Scientist: The site on this phage gp6-like head-tail connector protein, from Anaerotignum sp. MB30-C6, mixes greasy helical surface with charges of both signs. How can a nanobody cover one while satisfying the other?

The target: MDENLILTLVKQRLGFTSAVRDTYLQHIVKSVLDNLIWVRGIALDPERSDHTFFVVKCAVWEYQNKEKGEVGMPVWMRLELNNLMMKSKG

The starting nanobody: EVQLVESGGGLVQAGGSLRLSCAASGFTISNADAYWYRQAPGKEREWVAAISFGGITSYADSVKGRFTISRDNSKNTVYLQMNSLKPEDTAVYYCNVDGLNYPYGYYNYWGQGTQVTVSS

Predicted complex (target, then binder):
């Protein structure tokens, strides 16, 4: 996956224009990617922007919810993971 | 009521052009990422193009250089300009949008699709 593009998109969604949080956000992005690829076994395709945008949404959710002590993966994330498992290259 | 409505499909000769529209109602797409997918008969749905809420675009290899995704937030609409159409582009085209309303909401909506038929 293109981690620089992912960082750019995460910053856009969070409204960040400076590099102050870049190292922290990159760590979150790496954690999300490691979970999806190695823990969940999802075959992410760097050529597919729907895969890239899903990683971005997961990272944004992680950033926004880490301090709140939130439980479990949200329903929308589970549903999108299932859709990624079922989507195919035609 | 929330809806996405695709329009602009039809029958076109190979080499021709079509512009698809995806009009949103009942919500505002300005914070959404938008996508076009297509599904040919007997095949699984495949991704075609995407545009982020911030305007970054990406395309499947099979359509690069021929298709252009765009958005007009003032009209609450996403577009797909399809040029140099081939018979292989024949499919039902679906608009999809999703977004995160910080801090609480996620939404994902699909249109009903519009048929594109490219004859040789």
């Amino acid at each position: 996956m293109d981690e620089n593009l992912i960082l750019t998109l995460v910053k856009q969604r969070l409204g960040f224009t400076s590099a102050v949080r870049d190292t922290y956000l990159q760590h979150i992005v790496k954690s999300v990617l490691d979970n999806l690829i190695w823990v969940r076994g999802i075959a992410l395709d760097p050529e597919r922007s729907d895969h890239t945008f899903f990683v971005v949404k997961c990272a944004v959710w992680e950033y926004q919810n880490k301090e709140k002590g939130e439980v479990g993966m949200p329903v929308w994330m589970r549903l999108e993971l299932n859709n990624l498992m079922m989507k195919s290259k035609g | 009521e929330v809806q996405l409505v695709e329009s602009g499909g039809g029958l076109v000769q190979a080499g021709g052009s079509l512009r698809l529209s995806c009009a949103a109602s009942g919500f505002t797409i300005s914070n959404a990422d938008a996508y076009w997918y297509r599904q040919a008969p007997g095949k699984e749905r495949e991704w075609v193009a995407a545009i982020s809420f911030g305007g970054i675009t990406s395309y499947a290899d099979s359509v690069k250089g021929r298709f252009t995704i765009s958005r007009d937030n003032s009209k609450n609409t996403v577009y797909l300009q399809m040029n140099s159409l081939k018979p292989e582009d024949t499919a039902v085209y679906y608009c999809n949008v999703d977004g995160l309303n910080y801090p609480y909401g996620y939404y994902n909506y699909w249109g009903q699709g519009t048929q594109v038929t490219v004859s040789s």

Colleague: The structures and binding effects we discuss are all computed, not measured. Numbering is sequential along each chain, with no antibody scheme. Each step substitutes nanobody residues in the reference, meaning the best design so far.

Scientist: What happens with p.Ile56Val, in CDR2?

Colleague: It ranks lower. Ile56 rests against target Leu9, and the variant has no reliable placement on the target. Valine is one carbon shorter, so it may not reach that hydrophobic partner.

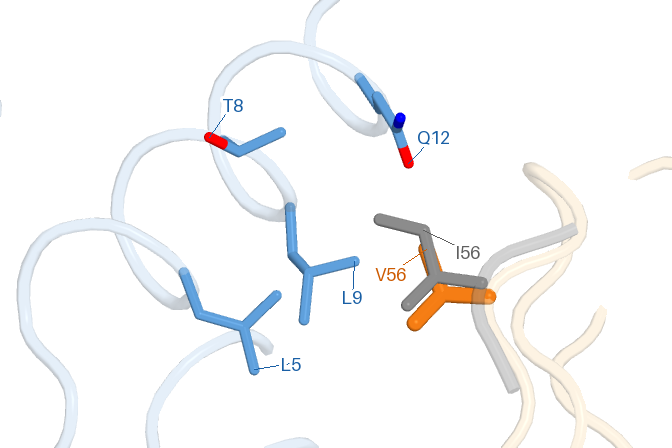
Position 56 in p.Ile56Val near target Leu9, with the old side chain gray, the new one orange and target residues blue. Each close-up shows one of several predicted models, with close polar atoms joined by dashes; a bond that most other predictions lack is treated as absent in the text.

Scientist: And p.Tyr106Ile, in CDR3?

Colleague: It scores below the reference. Tyr106 lies against target Lys57 and Trp76 and hydrogen-bonds to target Glu80. The variant's position is uncertain, but isoleucine offers neither a flat ring nor a hydroxyl.

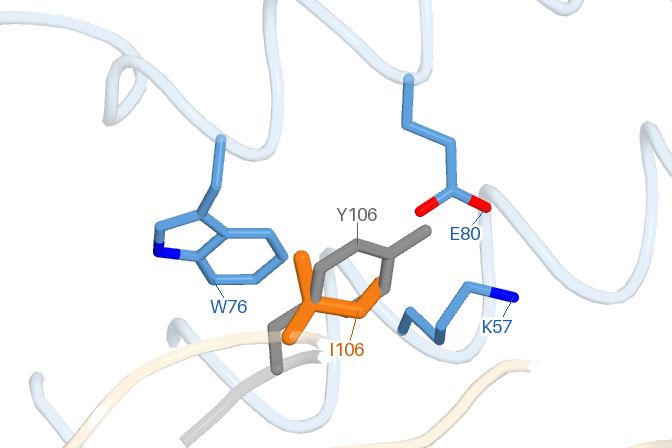
The p.Tyr106Ile substitution with target Lys57, Trp76 and Glu80.

Scientist: What about reversing a CDR1 charge with p.Asp33Lys?

Colleague: That is predicted to diminish binding. Asp33 forms salt bridges with target Arg13 and Lys57 and touches target Phe53. No dependable complex emerges, plausibly because lysine brings positive charge to an already positive patch.

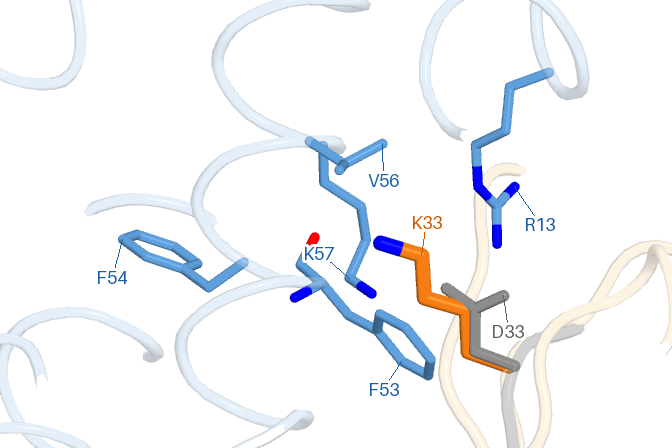
The p.Asp33Lys variant overlaid on the reference pose, near target Arg13, Phe53 and Lys57.

Scientist: How does p.Asp33Gly + p.Gly99Ile fare?

Colleague: The calculation disfavors it and leaves its placement unresolved. Glycine removes Asp33's carboxylate, while isoleucine adds bulk where CDR3's Gly99 only grazes target Arg13. Either could be responsible.

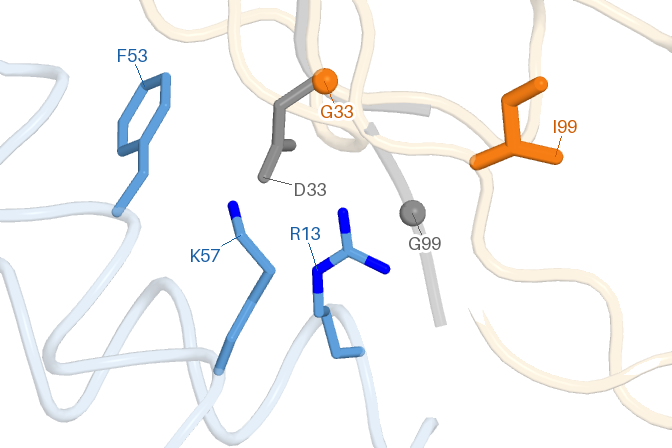
The p.Asp33Gly + p.Gly99Ile variant on the reference pose, with target Arg13, Phe53 and Lys57.

Scientist: Next is p.Leu100Arg + p.Asn108Asp, both in CDR3.

Colleague: The pair ranks lower. Leu100 nestles against target Lys57, Val60 and Trp76, and Asn108 skims target Glu80. Without a trustworthy new structure I can only infer the cause, but each substitution could place like charges together.

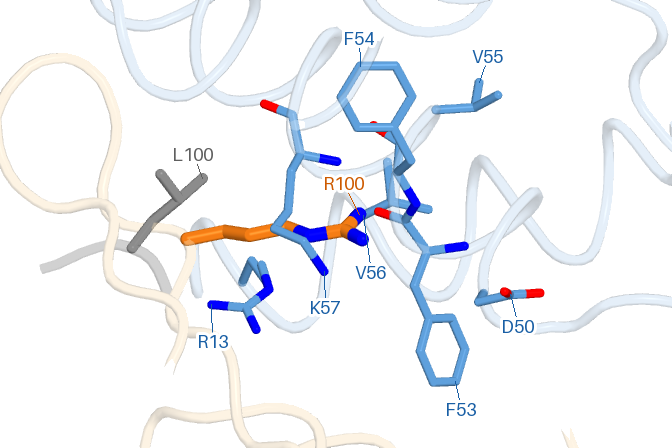
The p.Leu100Arg substitution on the reference pose, near target Arg13, Phe53 and Lys57.

Scientist: What of p.Ala32Asp + p.Asn108Lys?

Colleague: It ranks higher and becomes the reference. Lys108 now lies against target Glu80 and forms a salt bridge with it, and Leu100 gains contact with target Trp61. In CDR1, Asp32 only brushes target Arg13, as alanine did. The new charge pair is a plausible explanation, though the substitutions arrive together.

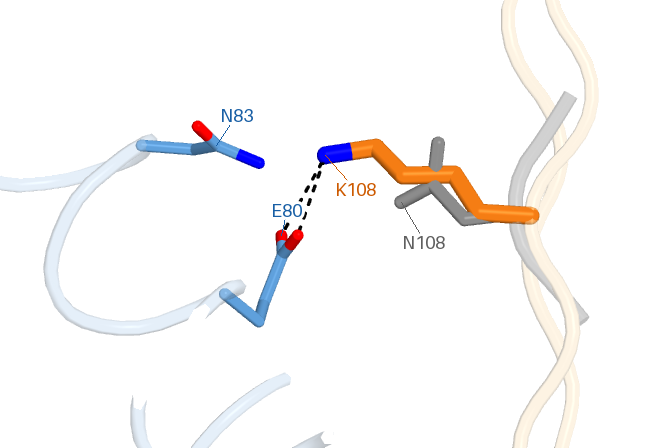
The p.Asn108Lys substitution beside target Glu80 and Asn83.

Scientist: From there, p.Ser52Trp + p.Lys108Asn?

Colleague: It scores far below the new reference, with no credible docking. CDR2's Ser52 sits against target Phe53, where tryptophan may not fit, and asparagine gives up the salt bridge to target Glu80.

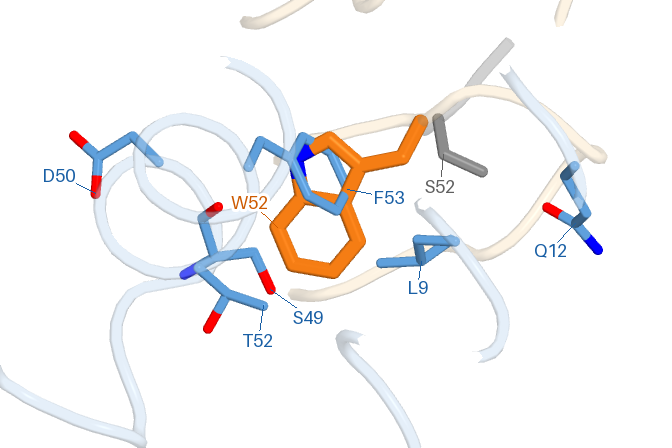
The p.Ser52Trp substitution on the reference pose, near target Leu9, Gln12 and Phe53.

Scientist: And p.Ala50Pro + p.Ile56Val, within CDR2?

Colleague: This is predicted to diminish binding greatly. In the reference, Ala50 touches target Phe53, and Ile56 reaches target Leu5 and Leu9. The variant cannot be placed with confidence. Valine was already unfavorable alone, and proline might also distort the strand.

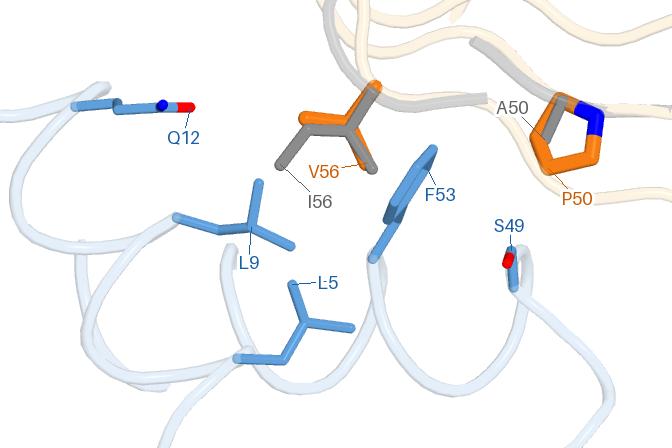
The p.Ala50Pro + p.Ile56Val variant on the reference pose, with target Leu5, Leu9 and Phe53.

Scientist: What do the aromatics in p.Ser58Tyr + p.Asp98Trp do?

Colleague: They are strongly disfavored, and the arrangement becomes uncertain. CDR2's Ser58 hydrogen-bonds to target Ser49. CDR3's Asp98 forms a salt bridge with target Lys57, although it also sits near the like-charged target Glu80. Large rings may crowd these positions, and tryptophan cannot keep the charge pair.

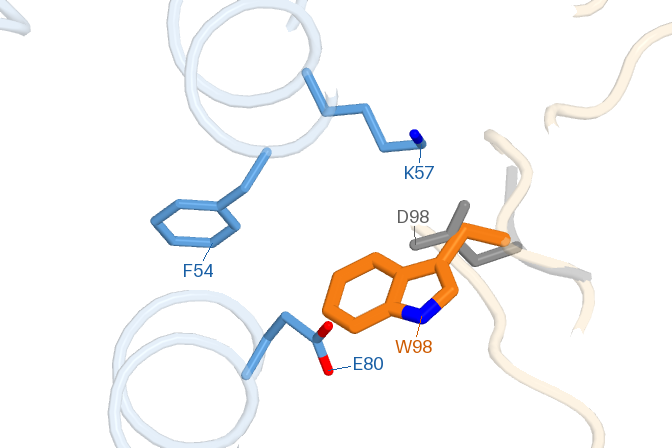
The p.Asp98Trp substitution on the reference pose, with target Phe54, Lys57 and Glu80.

Scientist: How about p.Gly99Asn + p.Leu100Ile?

Colleague: That ranks much lower. Gly99 lightly touches target Arg13 and Lys57, while Leu100 fits against target Lys57, Val60, Trp61 and Trp76. No convincing complex results. The loop may need glycine's flexibility, or isoleucine's branch near the backbone may spoil the fit.

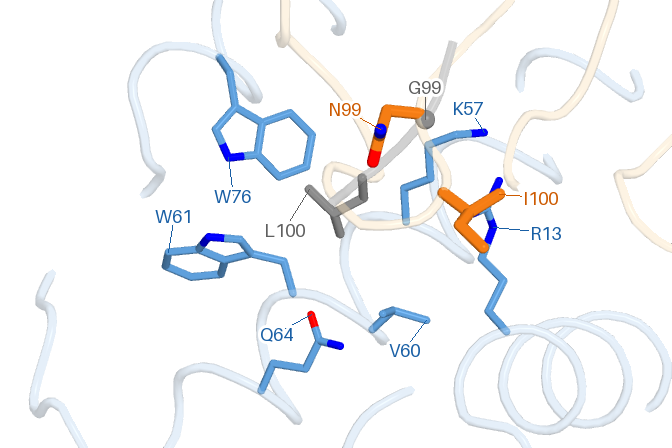
The p.Gly99Asn + p.Leu100Ile variant on the reference pose, near target Arg13, Val60, Trp61 and Trp76.

Scientist: What does p.Asp33Tyr do alone?

Colleague: It scores far below the reference and finds no reliable orientation. A ring might seem to suit target Phe53, but it cannot replace the salt bridges to target Arg13 and Lys57. As with lysine here, losing the acid is a likely cause.

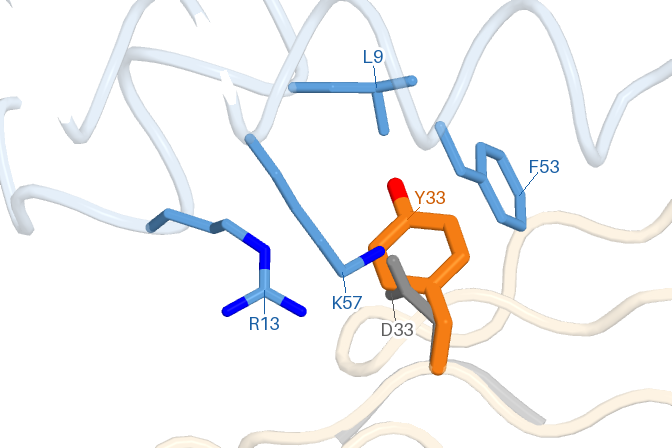
The p.Asp33Tyr variant on the reference pose, with target Arg13, Phe53 and Lys57.

Scientist: And p.Ser52Ala?

Colleague: The calculation favors it, so Ala52 is carried forward. It touches target Phe53 as serine did, and framework Tyr37 gains close contact with target Asp50. Dropping a hydroxyl beside a nonpolar ring probably improves the chemical match without adding bulk.

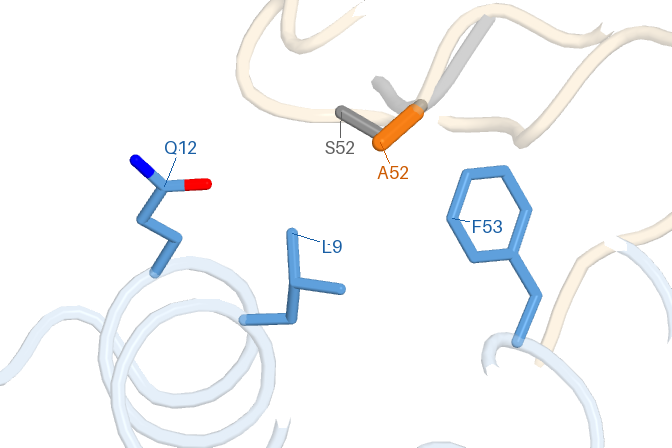
The p.Ser52Ala substitution beside target Leu9, Gln12 and Phe53.

Scientist: Then p.Asp98Glu + p.Lys108Ala?

Colleague: A large drop in binding is predicted, with no secure placement. Glutamate keeps Asp98's charge, but its extra length may misalign it with target Lys57 or bring it nearer target Glu80. Alanine also removes Lys108's salt bridge to that glutamate, so the effects cannot be separated.

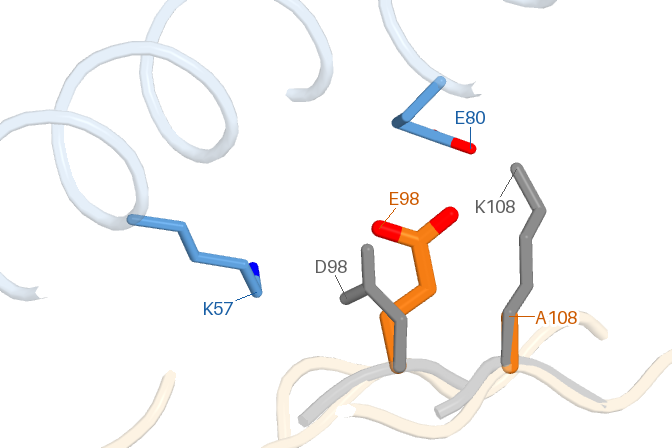
The p.Asp98Glu + p.Lys108Ala variant on the reference pose, with target Lys57 and Glu80.

Scientist: Where does p.Asp33Leu + p.Ile51Asn land?

Colleague: It ranks far lower, and its docking is unclear. Leucine resembles aspartate in shape but cannot pair with target Arg13 or Lys57. CDR2's Ile51 hardly meets target Phe53, so any harm from asparagine might arise within the nanobody's own fold.

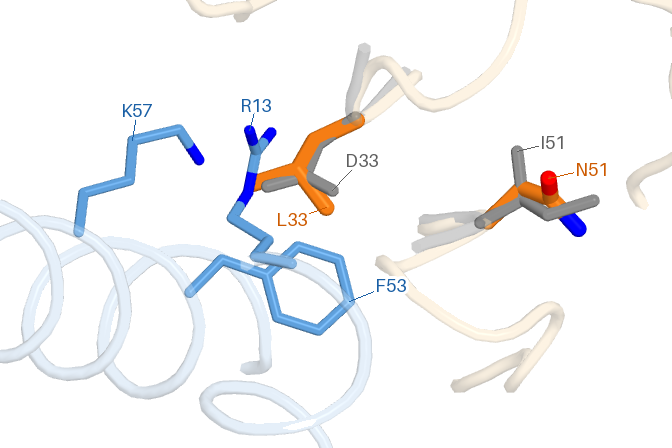
The p.Asp33Leu + p.Ile51Asn variant on the reference pose, near target Arg13, Phe53 and Lys57.

Scientist: What about p.Phe53Tyr + p.Ser58Ala, in CDR2?

Colleague: The calculation heavily disfavors it. The nanobody's own Phe53 leans on target Gln12 and Arg13, and Ser58 hydrogen-bonds to target Ser49. Alanine cannot make that bond, and tyrosine's hydroxyl may be awkward to accommodate, but the modelled complex is too doubtful to say which matters.

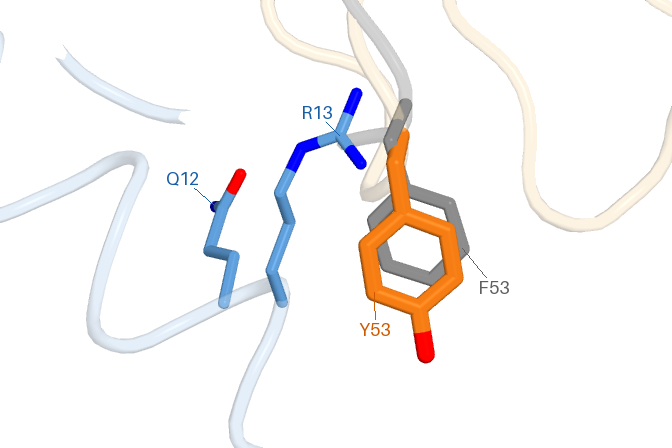
The p.Phe53Tyr substitution with target Gln12 and Arg13.

Scientist: And p.Asn31Gln + p.Asp33Tyr, in CDR1?

Colleague: It scores far below the reference, again without a dependable placement. Asn31 makes only glancing contact with target Arg13 in this reference. Lengthening it does not rescue Tyr33, which still lacks aspartate's salt bridges.

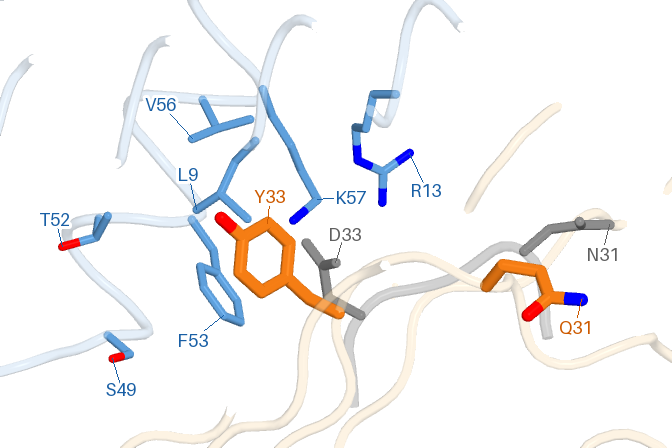
The p.Asn31Gln + p.Asp33Tyr variant on the reference pose, near target Arg13, Phe53 and Lys57.

Scientist: How does p.Asp32Leu + p.Asn101Leu compare?

Colleague: It is predicted to boost binding, and both leucines enter the reference. Leu32 grazes target Arg13 just as aspartate did, and CDR3's Leu101 now brushes it too, where asparagine had no lasting contact. Ile56 picks up target Leu5, while Leu100 loses target Lys57. These small shifts do not clearly explain the gain. Evidently position 32 need not be acidic here.

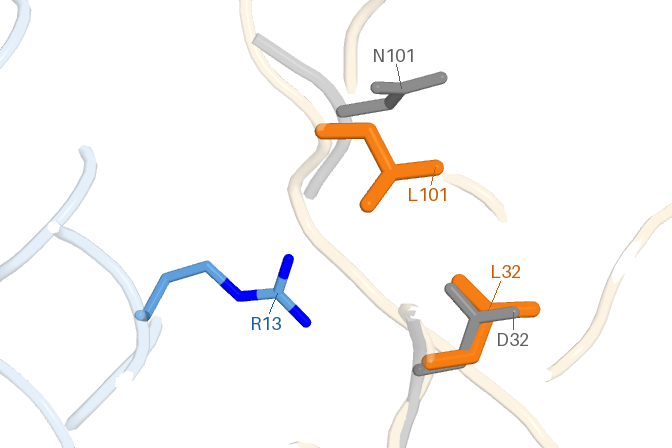
The p.Asp32Leu + p.Asn101Leu substitutions near target Arg13.

Scientist: What happens with p.Leu100Phe?

Colleague: It ranks much lower. Leucine contacts target Val60, Trp61 and Trp76. Phenylalanine keeps the tryptophans and adds target Lys57 and a backbone hydrogen bond to target Arg13, but it loses Val60, and the nanobody's Tyr102 loses target Gln64. The larger ring seems to shift the loop, so new contacts need not mean a better fit.

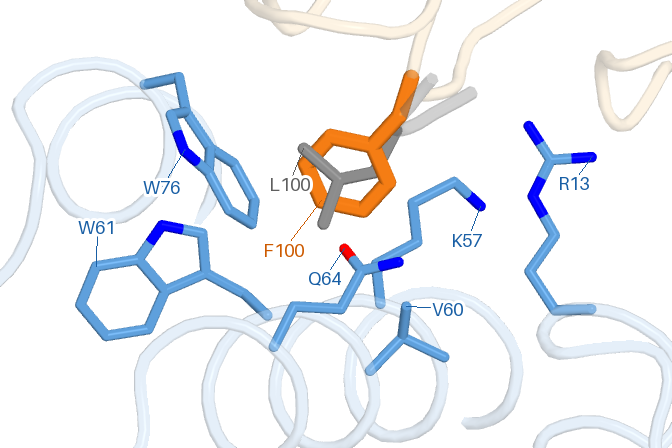
The p.Leu100Phe substitution among target Arg13, Lys57, Val60, Trp61, Gln64 and Trp76.

Scientist: And p.Ala52Ser + p.Leu101Ser?

Colleague: That pair is strongly disfavored. Ser52 still touches target Phe53, but Ser101 has no steady partner, and Ile56 loses target Leu5. This is despite Asp33 regaining a salt bridge to target Arg13 and Leu100 regaining target Lys57. The outcome fits the earlier preference for alanine at 52, though position 101 may contribute.

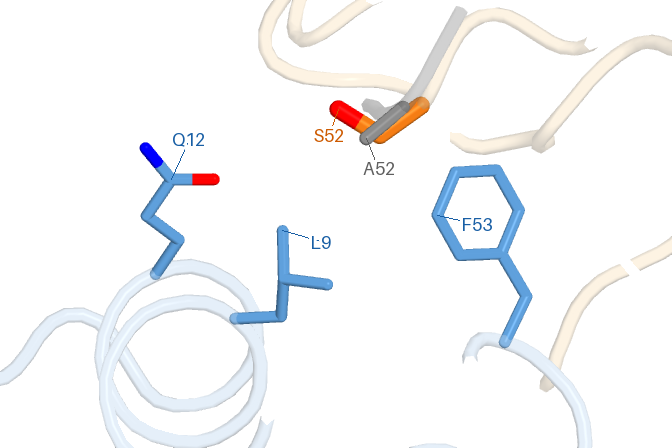
The p.Ala52Ser substitution beside target Leu9, Gln12 and Phe53.

Scientist: Which design comes out best overall?

Colleague: The one carrying p.Ala32Leu + p.Ser52Ala + p.Asn101Leu + p.Asn108Lys relative to the start. It ranks far higher than the starting nanobody, though its predicted interface is only moderately confident.

Its sequence: EVQLVESGGGLVQAGGSLRLSCAASGFTISNLDAYWYRQAPGKEREWVAAIAFGGITSYADSVKGRFTISRDNSKNTVYLQMNSLKPEDTAVYYCNVDGLLYPYGYYKYWGQGTQVTVSS

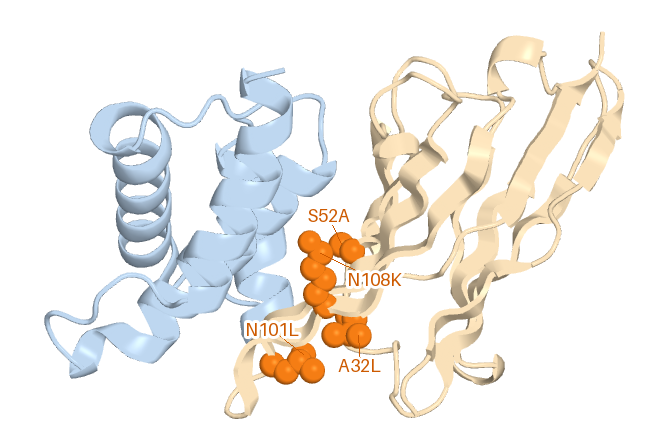
The final complex, with the target pale blue, the nanobody pale orange and side chains differing from the start as orange spheres.

Scientist: So what does this target want from a binder?

Colleague: The predictions favor matched charges around closely fitted nonpolar contacts. They keep Asp33 and Asp98 facing target Lys57, and Lys108 facing target Glu80. They favor small Ala52 against target Phe53, Ile56 against target Leu5 and Leu9, Leu100 against target Val60, Trp61 and Trp76, and aromatic Tyr106 against target Lys57 and Trp76. Leucines at 32 and 101 are favored as a pair.

The modelled interface also relies on the nanobody's Phe53 beside target Gln12 and Arg13, Ser58 bonding to target Ser49, and Tyr35, Tyr37 and Trp47 around target Asp50, although none of these is varied alone.

The clearest things to avoid are replacing the acid at 33, shortening Ile56, swapping Tyr106 for isoleucine and enlarging Leu100 to phenylalanine. Paired substitutions also suggest, less firmly, avoiding bulk at 52, 58, 98 and 99 and keeping the positive charge at 108.